A nanobody against a DUF3291 domain-containing protein

The surface covered by this nanobody lay on a DUF3291 domain-containing protein from Streptosporangiales. It spanned helices, neighboring strands and a connecting loop, and mixed hydrophobic side chains with charged ones. Every structure and binding outcome described here came from computational prediction, and none was measured.

The target sequence was: MPALPWLERQPIDPQRQYVAMASRLPLKSYRFIPGFMRDTMRIRRQLGQATGLVGYTLNAGLARKTFWTFSVWEDQASLDKFAASDPHRAIIGRLRPRISPTRFEFFPISGSDLPLAWAQITARVS

The starting nanobody was: QVKLEESGGGSVQTGGSLRLTCAASGRTSSLFNVGWFRQAPGKEREFVSGIWIPSGKTGYADSVKGRFTISRDNAKNTVDLQMNSLKPEDTAIYYCAADDLFIFGYEEEDFGYWGQGTQVTVSS

Co-folded model of the target and the binder:
Amino acid sequence: MPALPWLERQPIDPQRQYVAMASRLPLKSYRFIPGFMRDTMRIRRQLGQATGLVGYTLNAGLARKTFWTFSVWEDQASLDKFAASDPHRAIIGRLRPRISPTRFEFFPISGSDLPLAWAQITARVS
Amino acid sequence: QVKLEESGGGSVQTGGSLRLTCAASGRTSSLFNVGWFRQAPGKEREFVSGIWIPSGKTGYADSVKGRFTISRDNAKNTVDLQMNSLKPEDTAIYYCAADDLFIFGYEEEDFGYWGQGTQVTVSS
């Protein structure tokens, strides 16, 4: 799957501040792509039930073996809870030997600035 | 890759204190989950304490609550474990562990990088 559209999970208040996280996840080998795509589907099901998720999007750069994520949350506590929850926790832990150094950025974002373009997202984790 | 280096181990008498320090080098990526584990002879390695950097949340094994304090030193970019009221049962090799993935937990699998360990010995 190339880039998903912005997937809004709850109404956005344009005047509210939210917590955004962007990430870049480079895989070490093309052979890991099919498994990573299957794991991504499991994580998407989890995101569909996550408390405090405002919206998200994903980008699969298959030629570069690199995946980007962008998610927006009501607060840091909601995002921390997701980091502690399976299957995301277990899946990402198992990926550790299969990924090159990653980049993550956390930042506040106004509802009026959503959704971000992919160029803005990738620039933050370049 | 990330390299973790522990310091501050040594020998003390029961009731004494030690401060362990974990320093990370090798990459400029942020570490999110940083913790301490210990392994006594003949036992499995067990969780001691951890800090989740994004929120500063700390956790402790029940056996060390109230005696050990984990903290981050932003100026030195280190994570410290202050160990007070030490007991012979605290004798072990102490390992720093850290992770640069956005996952949180206190299990060994939640940490991707491990130090070499530092010996702590508490005599009667």

Residues are numbered sequentially along each chain, without an antibody numbering scheme. Each candidate carried one swap in the nanobody and was compared with the current lead, initially the starting design.

The first swap, L101S in CDR3, was predicted to be harmful. Leucine had rested against the target's I92, R96 and I99, and with serine the complex could not be placed confidently. A small polar side chain probably could not replace that greasy contact.

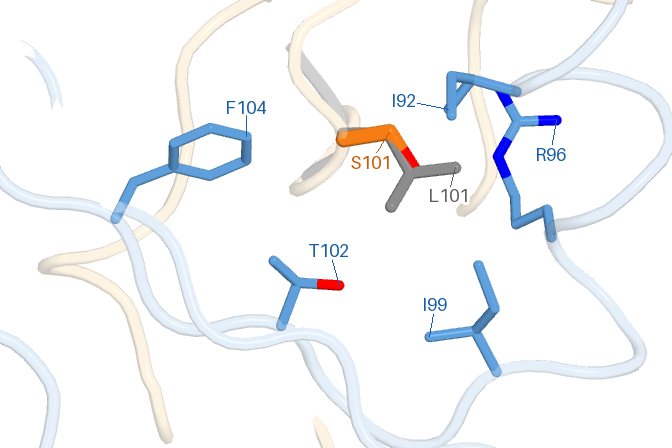
L101S is shown near target I92, R96 and I99, with the old side chain gray, the new one orange and target residues blue. Each close-up shows one of several predicted models, with close polar atoms joined by dashes; the text counts only contacts that most of the models share.

Next came G112E, also in CDR3, and this candidate was expected to be a weaker binder. Glycine had only grazed target R96. Glutamate might have paired with that arginine, but no reliable pose emerged, suggesting that room or backbone flexibility mattered more than charge.

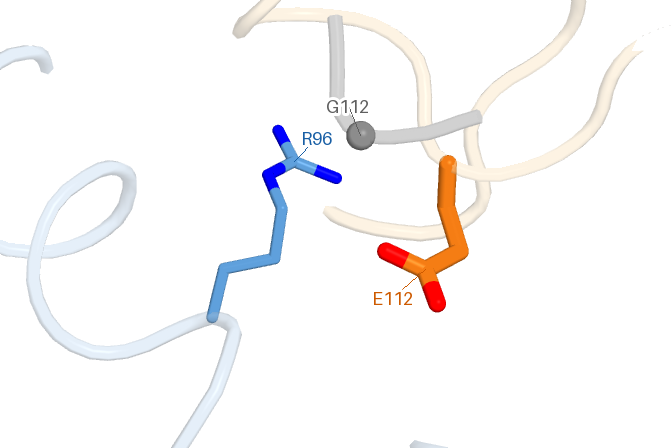
G112E is shown beside target R96.

G105E was predicted to be very harmful. This CDR3 glycine had lightly brushed target R89, and glutamate left the binding arrangement uncertain. So faint a contact hardly explained the loss, although the loop may have needed a bend that glycine adopts easily.

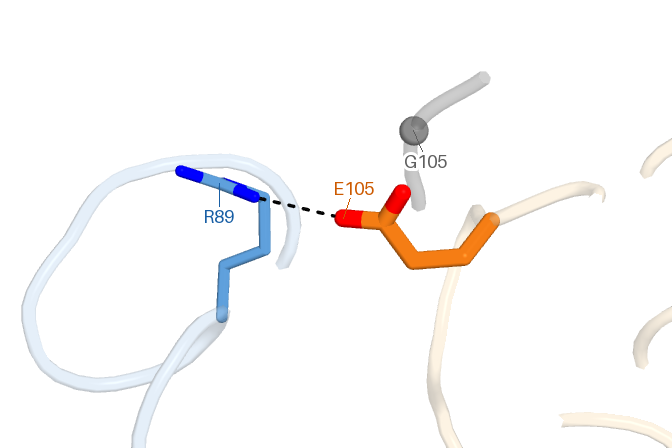
G105E is shown beside target R89.

With D110F, the nanobody was expected to be a much weaker binder. The CDR3 aspartate had formed a salt bridge with target R89. Phenylalanine gave no dependable pose, plausibly because it removed the arginine's charged partner and added bulk.

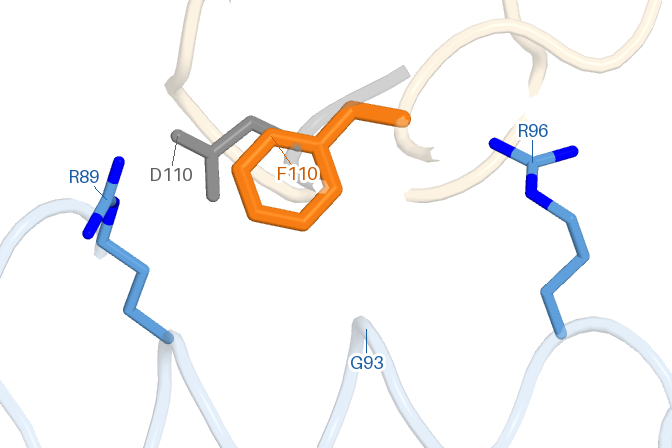
D110F is shown with target R89, G93 and R96.

The CDR3 swap F104I was predicted to be strongly harmful. The nanobody's phenylalanine had lain against target A83 and A84, with hydrogen bonds involving backbone atoms to A83 and R89. Isoleucine yielded no trustworthy complex. Although hydrophobic, its branched shape may have suited this alanine patch less well than a flat ring.

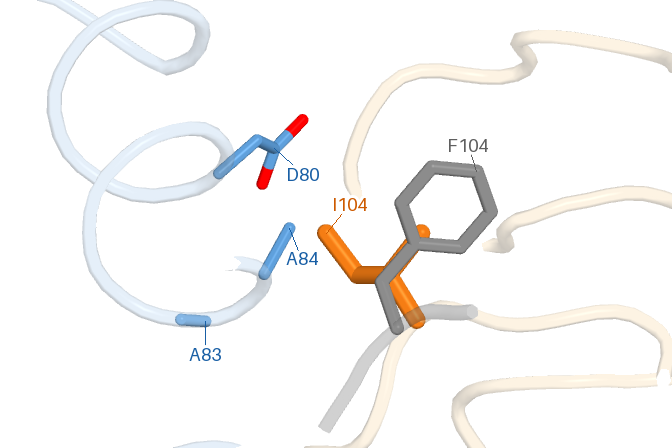
The nanobody's F104I is shown with target D80, A83 and A84.

In CDR1, S29Q was predicted to be helpful. Serine had just reached target T102, while glutamine held no consistent contact with the target, so the contacts did not explain the gain. This candidate became the current lead.

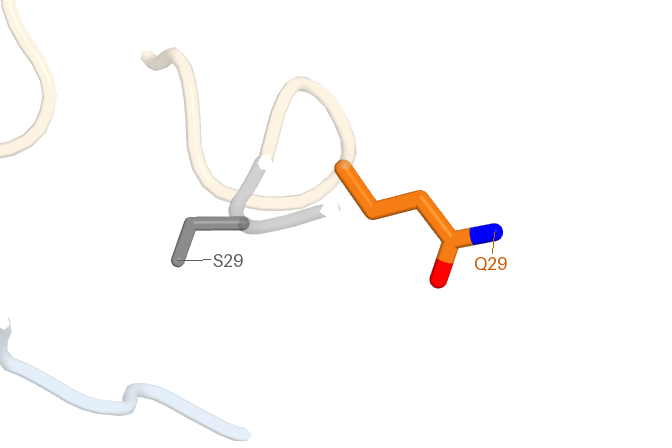
S29Q is shown with the old binder laid onto the new pose and no target residue close enough to draw.

Back in CDR3, G112N was expected to make a much weaker binder. Where glycine had skimmed target R96, asparagine produced no convincing pose. Since a neutral residue also fared badly, the earlier trouble with glutamate was unlikely to be charge alone.

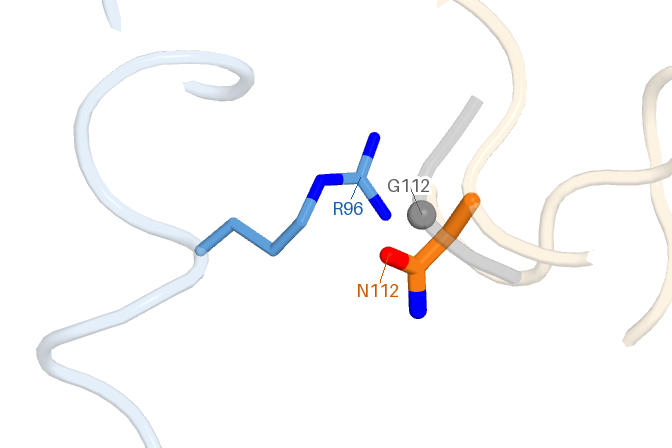
G112N is shown beside target R96.

The candidate with R27M in CDR1 was expected to be a stronger binder. Arginine had leaned on target P101, whereas methionine made no lasting contact. Nearby, however, the nanobody's Q29 gained hydrogen bonds to target T102 and the backbone of target F104, and settled against target R103. The benefit therefore seemed indirect, perhaps through a repositioned loop. The current lead now carried R27M/S29Q.

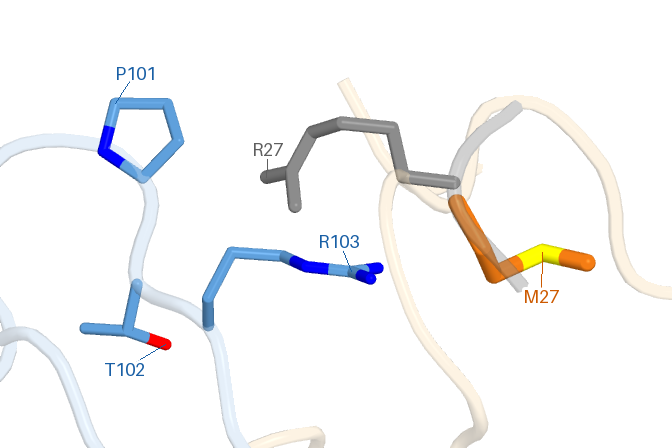
R27M is shown with target P101, T102 and R103.

G112A was predicted to be harmful. Alanine pressed against target R96, which glycine had scarcely reached, yet the added contact brought no benefit. Even one methyl group was unwelcome, which suggested that this position depended on glycine's small size or backbone freedom.

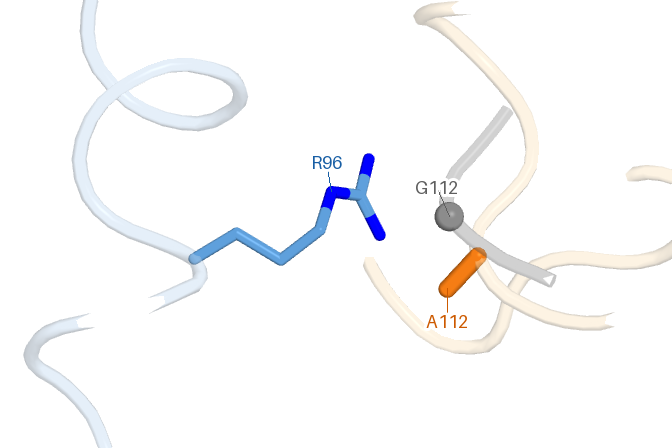
G112A is shown beside target R96.

Q29S, which restored the original serine, was predicted to be very harmful. Serine touched target R103 and hydrogen-bonded to the backbone of target T102, but lost glutamine's packing and backbone hydrogen bond with target F104. With M27 in the nanobody, glutamine's longer reach apparently mattered, and Q29 stayed.

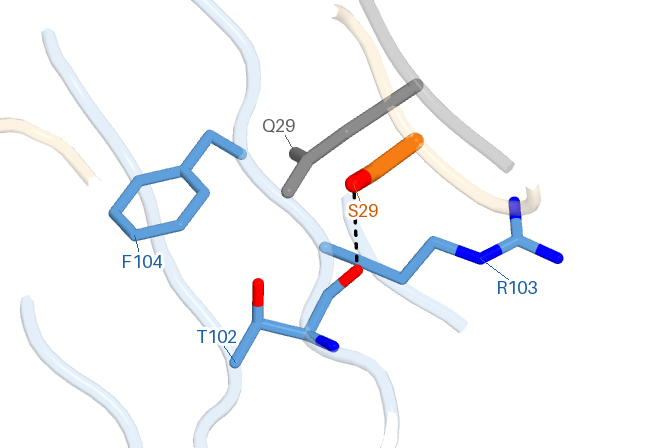
Q29S is shown with target T102, R103 and F104.

The L101I candidate was expected to be a far weaker binder. Leucine had fitted against target I92, R96 and I99, but its isomer gave no reliable pose. Together with the serine result, this implied that the site needed a particular shape as well as hydrophobicity, since isoleucine branches closer to the backbone.

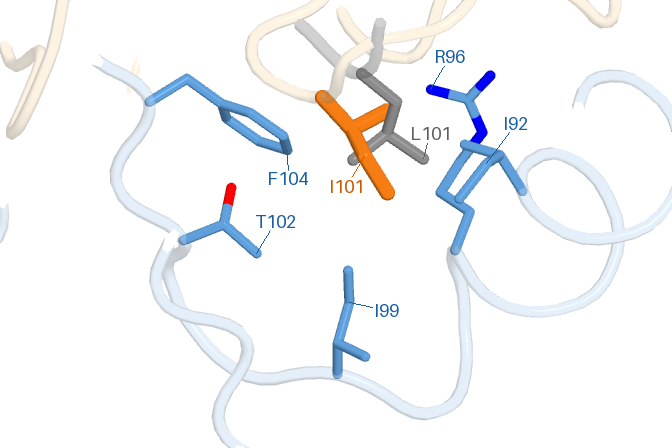
L101I is shown with target I92, R96, I99, T102 and F104.

Also in CDR3, D99W was predicted to be severely harmful. Aspartate had made a salt bridge with target R96, and tryptophan merely lay against that residue. Aromatic rings can associate well with arginine, but here that seemed a poor substitute for an opposite charge.

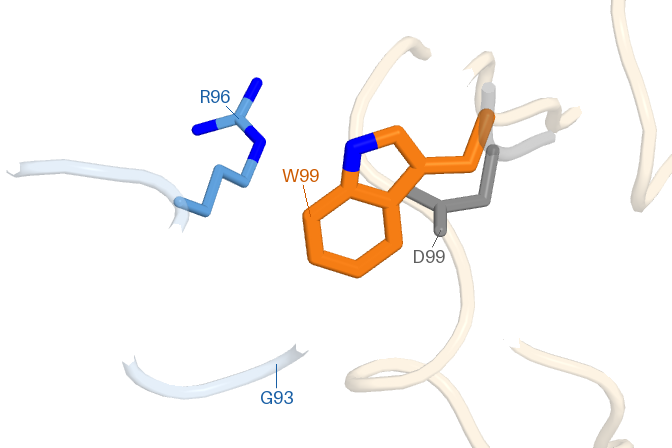
D99W is shown with target G93 and R96.

F32W in CDR1 was expected to give a stronger binder. Tryptophan kept phenylalanine's contacts with target F104 and F106 and added a hydrogen bond to the backbone of target F104, something its ring NH can supply. Elsewhere, the nanobody's P54 met target F106 and its L101 reached target T102 and F104, while its Q29 lost both hydrogen bonds and the contact with target R103. The gains apparently outweighed those losses, and F32W joined the current lead.

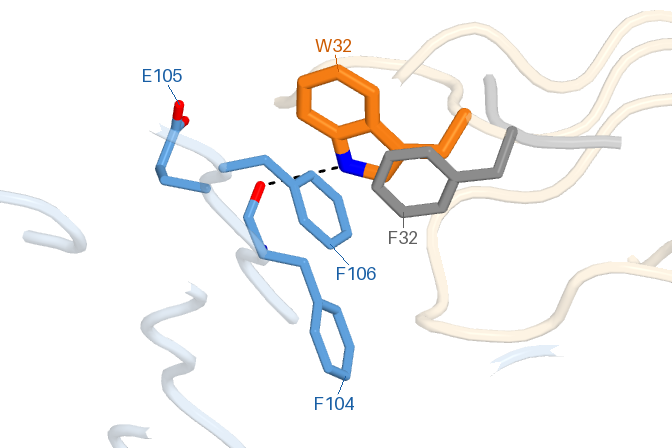
F32W is shown with target F104, E105 and F106.

The CDR3 swap F102Y was predicted to be highly harmful. Phenylalanine had nestled among target M21, L79, F82, A83, H88, F104 and F106. With tyrosine the pose became uncertain, probably because this largely hydrophobic pocket had little room or no good partner for a hydroxyl.

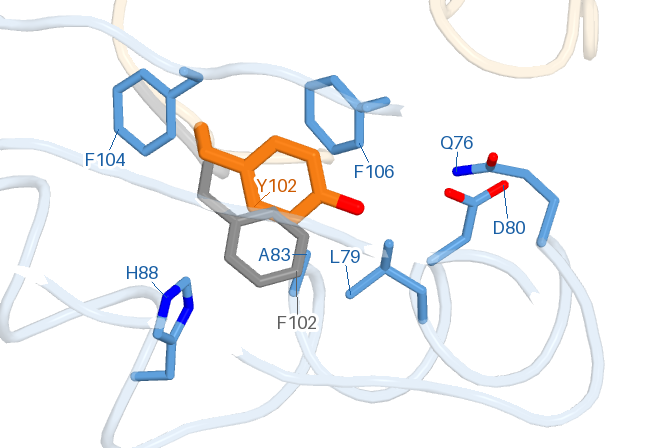
F102Y is shown with target residues including L79, A83, H88, F104 and F106.

With F102H, the candidate was expected to be a much weaker binder. Phenylalanine's extensive contacts in that pocket gave way to an unresolved pose. Histidine is smaller and tyrosine larger, but both are more polar, so the cost of burying polar atoms offered a shared explanation.

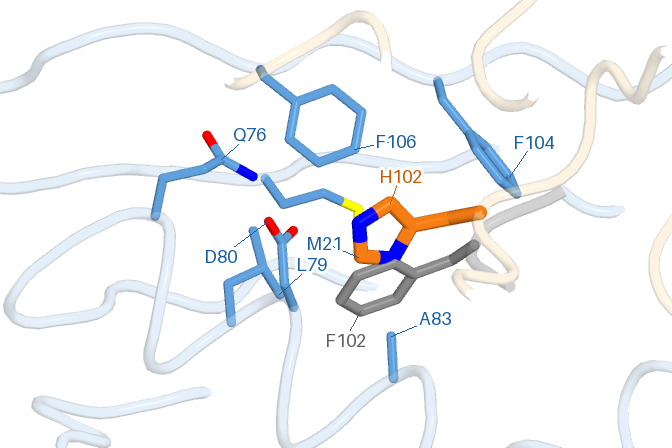
F102H is shown with target residues including M21, L79, A83, F104 and F106.

The best design overall carried R27M/S29Q/F32W. Its interface was modelled with confidence, and it was expected to be a much stronger binder than the starting nanobody.

Its sequence was: QVKLEESGGGSVQTGGSLRLTCAASGMTQSLWNVGWFRQAPGKEREFVSGIWIPSGKTGYADSVKGRFTISRDNAKNTVDLQMNSLKPEDTAIYYCAADDLFIFGYEEEDFGYWGQGTQVTVSS

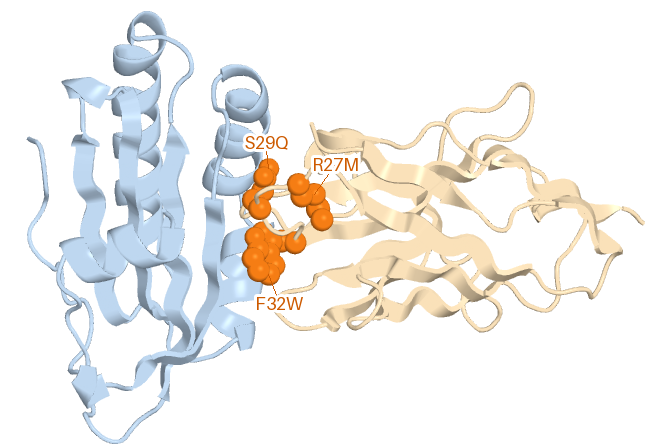
The final complex is shown with the target pale blue, the binder pale orange and side chains that differ from the start as orange spheres.

The predictions favored a hydrophobic center in the nanobody's CDR3: phenylalanine at 102 in the pocket between helix and strands, leucine at 101 beside target I92, and phenylalanine at 104 over target A83 and A84. Around it, they favored aspartates at nanobody positions 99 and 110, paired with target R96 and R89 respectively. The nanobody's W52 and S55 hydrogen-bonded to target D80, and its I103 lay against target R89 and I92, though none of those three was varied.

All the predicted gains came from CDR1. Tryptophan at 32 combined aromatic packing with a hydrogen bond to the target's strand, while methionine at 27 and glutamine at 29 helped when introduced but held no steady contacts in the final model. The predictions argued against replacing the nanobody's glycines at 105 and 112, trading its salt bridges for aromatic bulk, making 101 or 102 more polar, or treating isoleucine as interchangeable with the hydrophobic residues at 101 and 104.